The target is a bacterial DUF892 family protein.

Target sequence: MVRTRTFQGLFLDQIRSLYSAETQLLRLLPRMTRAATLPALKQDFLNHIEDTKENLARLEELFHRLKDTPWGKHCSAMQGIVFECNGMTQANYCQSVRDAGLMAGAERIEHYETAAYGTARAFALLLQDRQSAVQLKRTLKEESTTLKLLL

Starting binder sequence: MTEEEKKKEEERARIIEGAKQQFKDLFKLYGATKDKELLEQIVELFMKKLEESSADEAPKIYRQQEELLDIYMDNNFDEARKRLKELE

Backbone model:
Amino acid sequence: MVRTRTFQGLFLDQIRSLYSAETQLLRLLPRMTRAATLPALKQDFLNHIEDTKENLARLEELFHRLKDTPWGKHCSAMQGIVFECNGMTQANYCQSVRDAGLMAGAERIEHYETAAYGTARAFALLLQDRQSAVQLKRTLKEESTTLKLLL
Amino acid sequence: MTEEEKKKEEERARIIEGAKQQFKDLFKLYGATKDKELLEQIVELFMKKLEESSADEAPKIYRQQEELLDIYMDNNFDEARKRLKELE
Repeated sequence: MVRTRTFQGLFLDQIRSLYSAETQLLRLLPRMTRAATLPALKQDFLNHIEDTKENLARLEELFHRLKDTPWGKHCSAMQGIVFECNGMTQANYCQSVRDAGLMAGAERIEHYETAAYGTARAFALLLQDRQSAVQLKRTLKEESTTLKLLL
Repeated sequence: MTEEEKKKEEERARIIEGAKQQFKDLFKLYGATKDKELLEQIVELFMKKLEESSADEAPKIYRQQEELLDIYMDNNFDEARKRLKELE
């Protein structure tokens, strides 16, 4: 990779990192769903899968508008979170303990995404790229009452 | 070289760099607990494929890499080995 020296380049790297993160998450969530015991938790993960597909589609729309591509950046931060969550799906815990660990993993995923999308949106605003900022805000789930009202 | 060709080559370079970073992470996280020899074979195959690729081919190869690594990550090592041989 040519190392970027521009703020636009940094922004694109952040968005490509998010694409990597969402791709990794989309592959992780079915494993978490299968490992979960509580029906409400399984349903939360199923809903998360659909949200992740929408997030990826919005990122693809963003790159299409920018006439660029989302590939080639690996998100190491999400890889670490995925590693720990995958460990919870395969560990020999009783069902209730495993569910608690999966919930803890889901919390870490949500906070990482909130921080990463929030920063990416801030960068878009600083670049005067209001359309990218709007697209990134849709993913932030700022209107959701389930998790983000207390942050 | 046209501007389009420069952008495609920059994309290929990013794909190669991203793949290298991903492989470093996988060895660090999984090298002691998963089939390390298989991971080494996956890395060797895909780095060779990416280095030999045209700029137009690199995204497809990267997607194939991601799919195979997902199988490896799920501890489906027999299936991952089968898929690896199909790609050789």

All structures and changes in binding described here come from computation, not measurement.

Q: The first round makes D56E/R63K in the binder's third helix, where D56 has no lasting target contact and R63 grazes target W71. Is this variant a weaker or stronger partner for the target?

A: Apparently neither, by prediction, so the starting design remains the incumbent, the best so far. Neither new residue holds a steady contact. Both substitutions preserve charge away from the main contacts, which probably explains the tie.

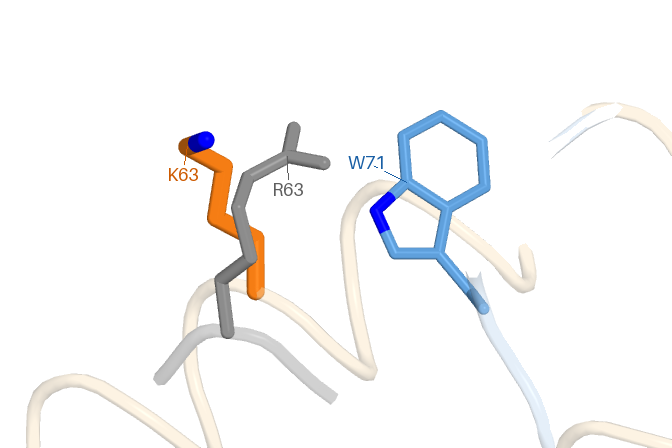
R63K is shown near target W71, with the old side chain gray, the new one orange and the target blue. In every panel, a dashed line is a polar contact in that particular model; a bond that most other predictions lack is treated as absent in the text.

Q: Binder M73, in the third helix, makes a backbone hydrogen bond with target N86. Would M73N be a step backward?

A: Yes, predicted binding worsens, and M73 stays. The variant cannot be placed reliably on the target, so its contacts are unknown. Asparagine may be too short to fill the space that methionine occupies.

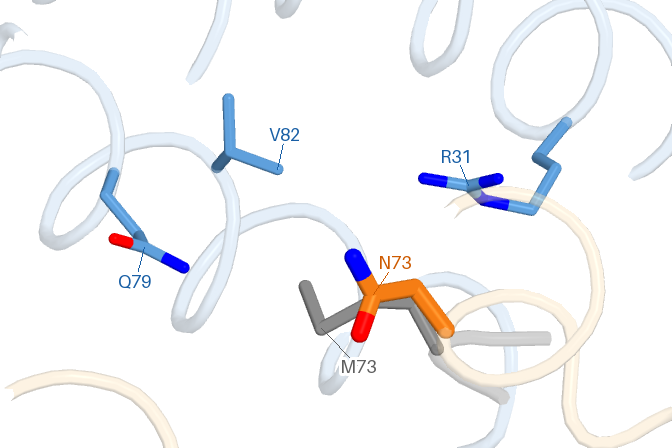
M73N is shown with target R31, Q79 and V82.

Q: In the binder's first helix, R14 forms a salt bridge with target D68, hydrogen-bonds to T69, and lies against G72 and the similarly charged R16. Does R14V sacrifice binding strength?

A: Yes, predicted strength is sacrificed, and R14 stays. No dependable model of the complex emerges. Valine cannot supply arginine's reach or polar bonds, which may outweigh any repulsion from target R16.

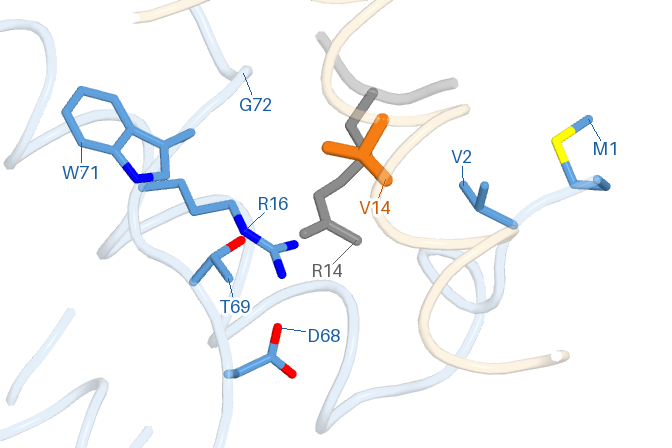
R14V is shown with target R16, D68, T69 and G72.

Q: Q22S/Y30N alters the binder's first helix, where Q22 rests against target H74 and Y30 against target F83. Does this variant bind less or more avidly than the incumbent?

A: Less avidly, by prediction, so it is dropped. Its position on the target is uncertain. Both replacements are smaller and could lose touch with the target's rings, but their effects cannot be separated.

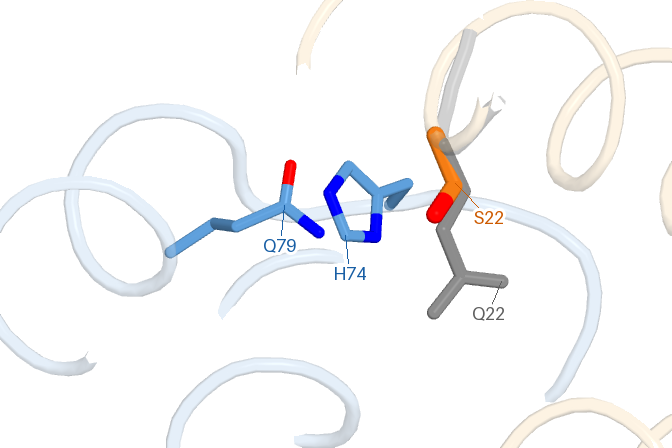
Q22S is shown with target H74 and Q79.

Q: Binder E11, in the first helix, hydrogen-bonds to target T69 and leans on T69 and W71. Binder D70, in the third, meets target R27 and forms a salt bridge with R31. Is the E11M/D70S variant a weaker or stronger partner?

A: Stronger, it appears from the prediction, and it becomes the incumbent. M11 lies against target T69 and W71 without the hydrogen bond, while S70 only brushes R27. Nonpolar methionine may suit the tryptophan ring, though this round alone cannot assign credit.

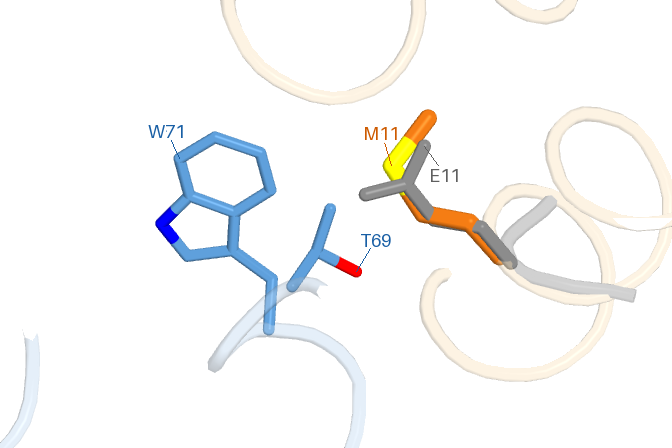
E11M is shown with target T69 and W71.

Q: G18, in the binder's first helix, lightly touches target G72 and H74. Would G18N be a step backward?

A: Yes, computed binding worsens greatly, and G18 stays. The bound arrangement is unresolved. Glycine has no side chain, so it may permit a close approach that asparagine obstructs.

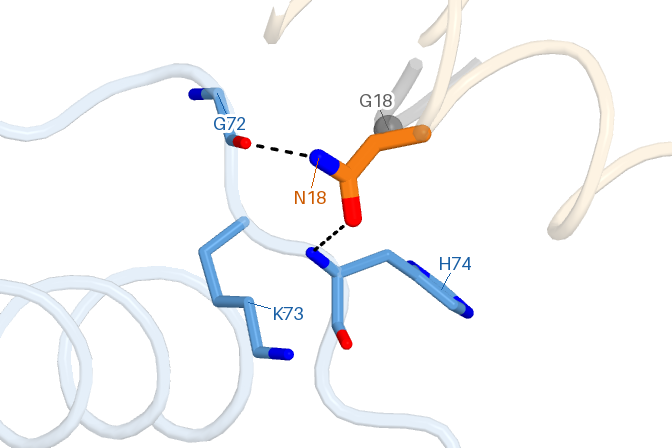
G18N is shown with target G72, K73 and H74.

Q: S70, in the binder's third helix, just reaches target R27. Does S70D, which restores the starting residue, sacrifice binding strength?

A: No, predicted strength improves greatly, making this the incumbent. D70 again lies against target R27 and pairs with R31, suggesting that these arginines favor a negative partner. Binder L26 regains target Q79, binder M73 recovers its backbone bond to N86, and binder D74 shifts its salt bridge from R31 to R34. Only E11M now differs from the start, so it accounts for the net gain.

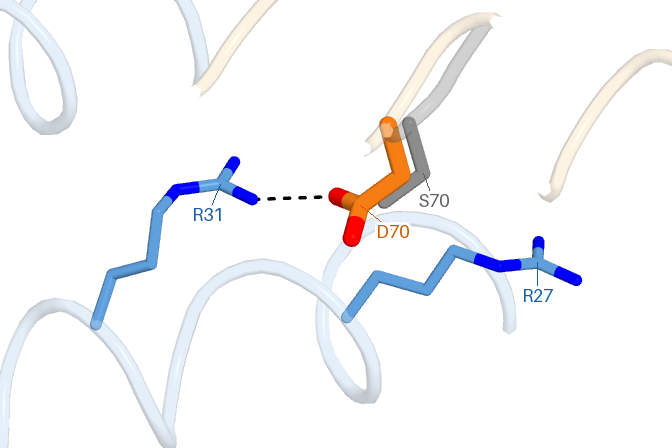
S70D is shown with target R27 and R31.

Q: In the binder's first helix, Q21 sits against target H74 and Y30 against target F83. Does the Q21S/Y30M variant bind less or more avidly than the incumbent?

A: Far less avidly, by prediction, and it is set aside. Both new residues keep those partners, and binder D74 and N75 gain hydrogen bonds to target Q90. However, binder L26 leaves Q79, E66 no longer rests on target R27, and D74 loses its bridge to target R34. Either substitution may shift how the binder sits.

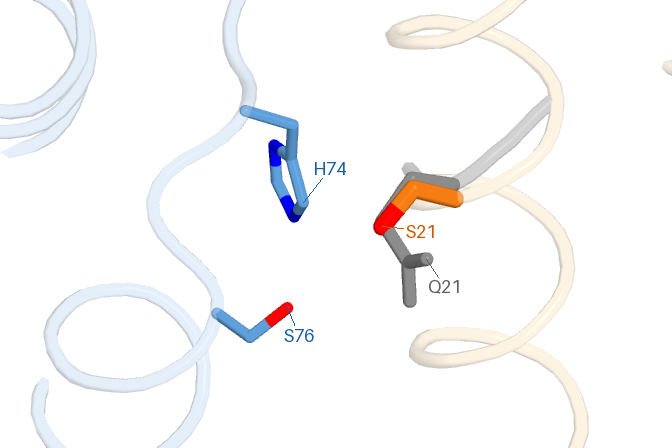
Q21S is shown with target H74 and S76.

Q: Binder M11 covers target T69 and W71, while its first-helix neighbor A13 has no steady contact. Is the M11G/A13I variant a weaker or stronger partner?

A: Weaker, the prediction suggests, so the incumbent stands. G11 only skims target T69, and I13 meets target M1. Binder K34 and N75 gain hydrogen bonds to target Q90, while binder E66 loses its packing against R27. The additions probably fail to offset an uncovered W71, and glycine may also loosen the helix.

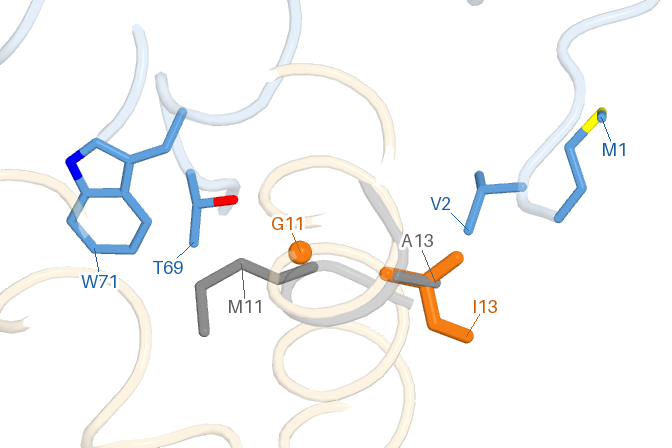
M11G/A13I is shown with target M1, V2, T69 and W71.

Q: Binder M73, in the third helix, now has backbone hydrogen bonds with target N86 and Q90. Would M73Q be a step backward?

A: No, the prediction is more like standing still, and M73 stays. Q73 keeps the backbone bond to target Q90 and bonds to Q79 in place of N86, while binder N75 gains a bond to Q90. Glutamine is closer to methionine's length than asparagine is, so reach may matter more here than polarity.

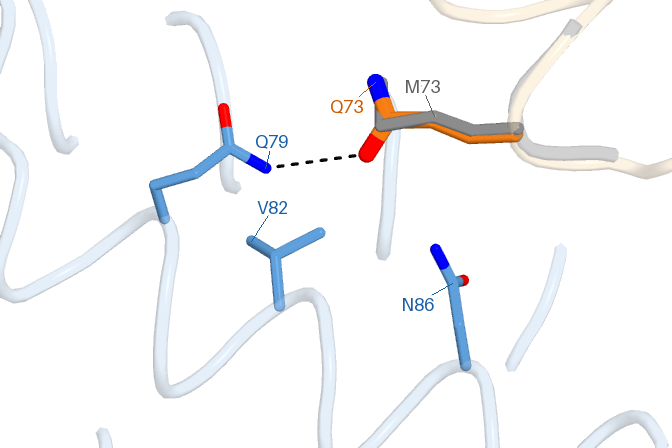
M73Q is shown with target Q79, V82 and N86.

Q: I15, in the binder's first helix, nestles against target W71. Does I15Y sacrifice binding strength?

A: Yes, much of the predicted strength is lost, and I15 stays. Y15 contacts target W71 and G72, but binder M11 loses T69 and binder M73 loses its backbone bond to Q90. The bulky ring may push other parts of the interface out of place.

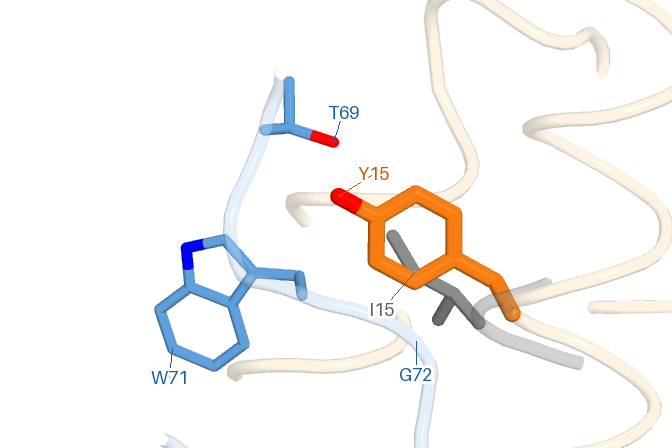
I15Y is shown with target T69, W71 and G72.

Q: In the binder's third helix, R63 grazes target R27, while D70 lies against R27 and pairs with R31. Does the R63K/D70S variant bind less or more avidly than the incumbent?

A: Far less avidly, as computed, and it is dropped. K63 and S70 only brush target R27, the D70 salt bridge disappears, and binder L26 loses Q79. D70S is the likely cause, since the seventh round compares serine and aspartate directly and strongly favors aspartate.

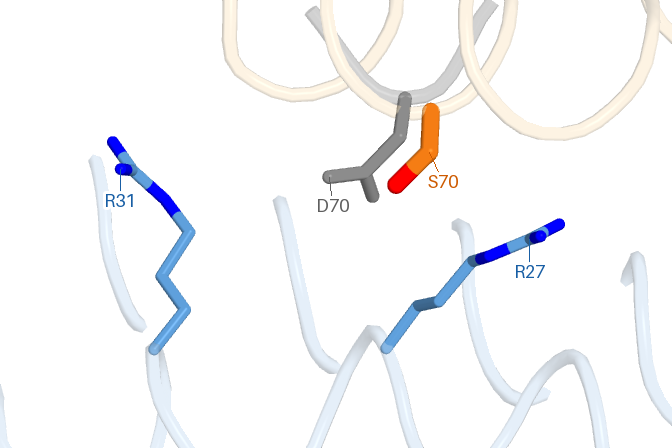
D70S is shown with target R27 and R31.

Q: L26, in the binder's first helix, rests on target Q79. Is the L26R variant a weaker or stronger partner?

A: Much weaker, it appears from the prediction, so the incumbent stands. R26 hardly meets target Q79. Binder Y62 and M73 pick up target W71 and V82, respectively, and binder D70 adds a salt bridge to R27, but binder Q21 loses H74 and D74 loses its bridge to R34. A long, charged side chain may fit poorly here and displace the binder.

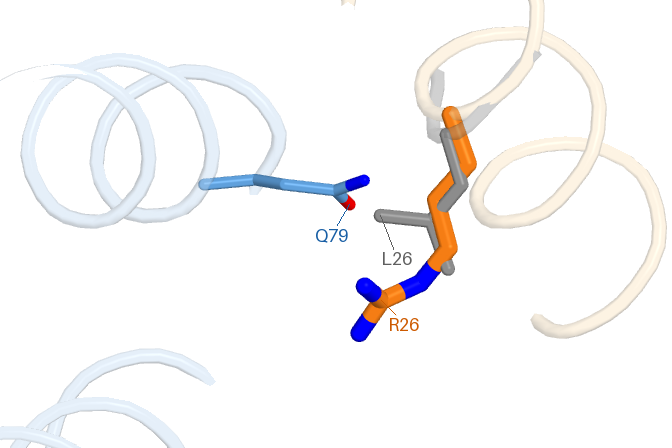
L26R is shown with target Q79.

Q: In the binder's first helix, D25 hydrogen-bonds to target H74 and S76 and sits against S76, while Y30 meets target F83. Would D25N/Y30Q be a step backward?

A: Yes, predicted binding worsens sharply, and neither substitution is kept. N25 bonds to target S76 and Q79 and leans on Q79, giving up H74, while Q30 scarcely reaches F83. Binder Q22 and N75 gain hydrogen bonds, but binder L26 and L29 both lose Q79. The missing charge, the missing aromatic ring or both could be responsible.

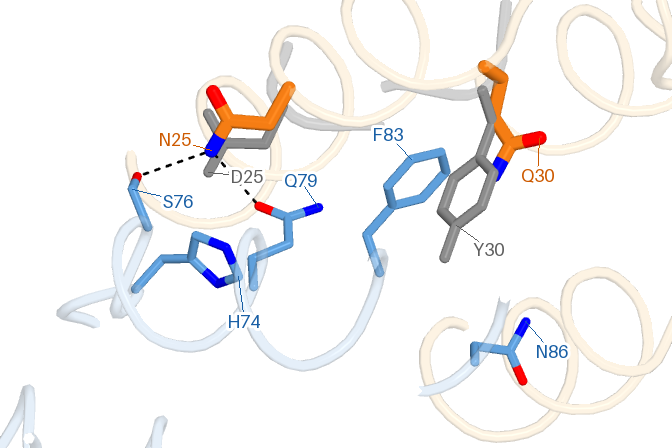
D25N/Y30Q is shown with target H74, S76, Q79, F83 and N86.

Q: Binder L26, in the first helix, contacts target Q79, while binder V43, in the second, has no lasting target contact. Does L26V/V43A sacrifice binding strength?

A: No, predicted strength improves, and both substitutions join the incumbent. V26 only grazes target Q79, A43 makes no steady contact, and binder D25 now settles against Q79. Smaller side chains may let the helices seat better, but the contacts do not clearly explain the gain or identify its source.

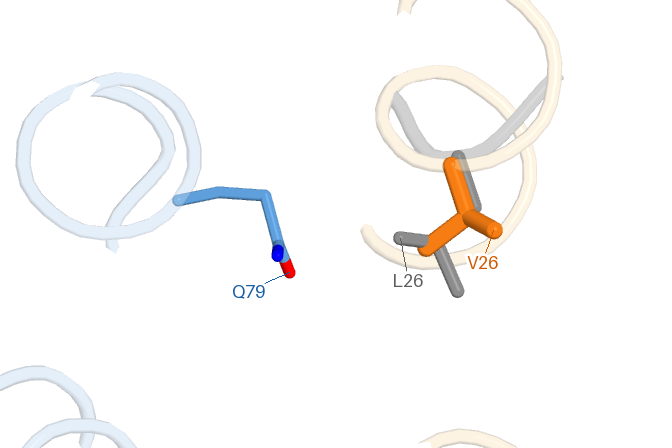
L26V is shown with target Q79.

Q: In the binder's first helix, R14 lies against target R16 and G72 and hydrogen-bonds to T69, while Q21 meets target H74. Does the R14W/Q21S variant bind less or more avidly than the incumbent?

A: Far less avidly, by prediction, and it is discarded. W14 touches target R3, R16 and G72 but lacks the T69 bond. S21 keeps target H74, and binder D25 slips off Q79. As with valine, losing arginine's polar tip may hurt, though Q21S also features in an earlier large decline and could contribute.

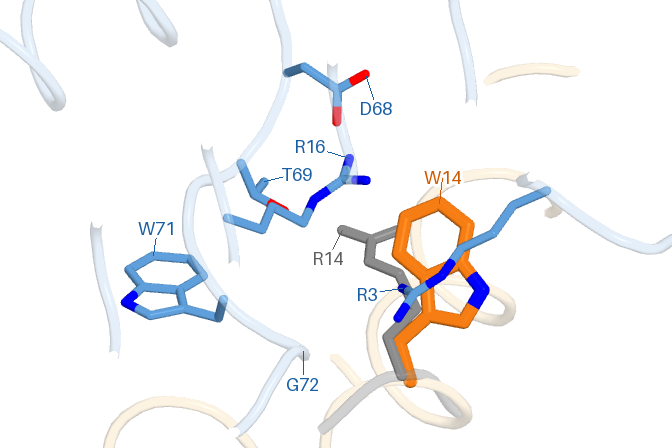
R14W is shown with target R3, R16, T69 and G72.

Q: Binder L29, in the first helix, lies across target Q79 and F83, and binder N75, in a loop, skims target Q90. Is the L29I/N75H variant a weaker or stronger partner?

A: Much weaker, according to the prediction, so the incumbent stands. I29 keeps target F83 but loses Q79, and H75 rests on target Q90. Target N86 gains a hydrogen bond with binder Y30 and loses its backbone bond with binder M73. Isoleucine branches nearer the backbone than leucine and may fit less well, although the histidine could share the blame.

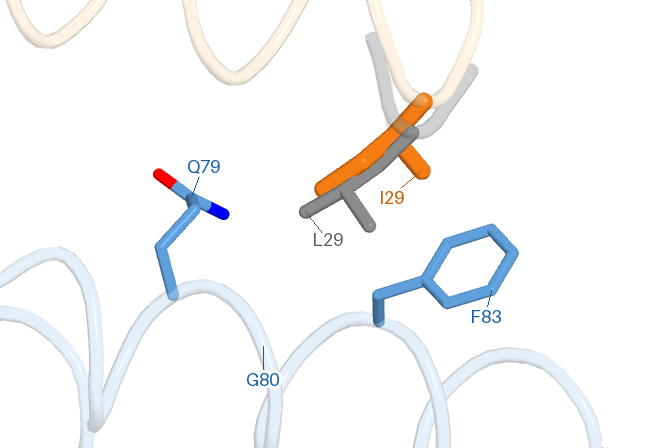
L29I is shown with target Q79, G80 and F83.

Q: In the binder's third helix, D70 touches target R27 and pairs with R31, while D74 touches target R31 and pairs with R34. Would D70E/D74P be a step backward?

A: Yes, computed binding worsens greatly, and the incumbent is kept. E70 preserves aspartate's contacts. P74 still touches target R31 and gains a backbone bond with Q90, but the R34 salt bridge and binder M73's backbone bonds vanish. Proline removes a charge and may distort the helix end, making it the likelier cause, though it is not tested alone.

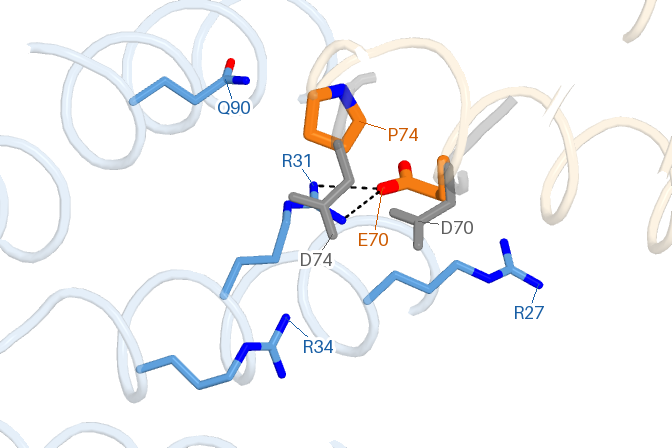
D70E/D74P is shown with target R27, R31, R34 and Q90.

The best design overall is the incumbent from the fifteenth round, carrying E11M/L26V/V43A. It is predicted to bind far better than the start, and its interface is modelled with confidence.

Final binder sequence: MTEEEKKKEEMRARIIEGAKQQFKDVFKLYGATKDKELLEQIAELFMKKLEESSADEAPKIYRQQEELLDIYMDNNFDEARKRLKELE

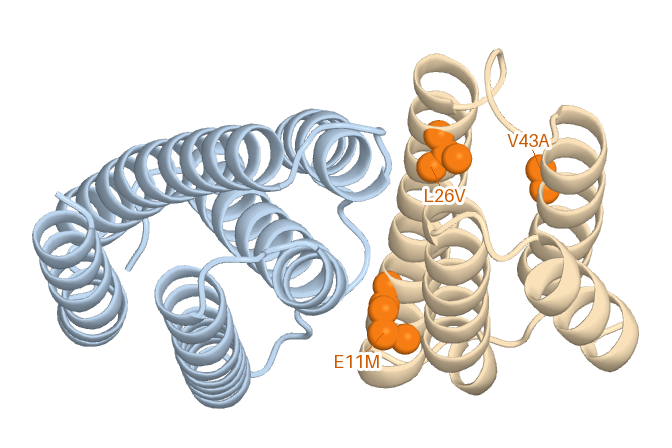
The whole final complex is shown with the target pale blue, the binder pale orange and the E11M/L26V/V43A side chains as orange spheres.

Against the target loop from T69 to H74, the predictions favor moderately sized nonpolar residues beside W71: methionine at binder position 11 and isoleucine at 15. They also favor arginine at 14, hydrogen-bonded to target T69, and glycine at 18, where room seems scarce.

Farther along the binder's first helix, they favor keeping Q21 and Q22 against target H74, D25 bonded to target H74 and S76, and L29 and aromatic Y30 against target F83. The smaller V26 and A43 are favored together. All these preferences rest on paired substitutions, so each individual role is less certain.

On the binder's third helix, the predictions favor acidic residues facing target R27, R31 and R34. Binder D70 has the clearest support, with E66 and D74 also forming salt bridges, and position 73 accepts methionine or glutamine. They argue against serine at 70, asparagine at 18 or 73, valine at 14, tyrosine at 15, arginine at 26 and probably proline at 74. Several losing variants add contacts, so preserving fit and charge pairing across both helices appears to matter more than touching more of the target.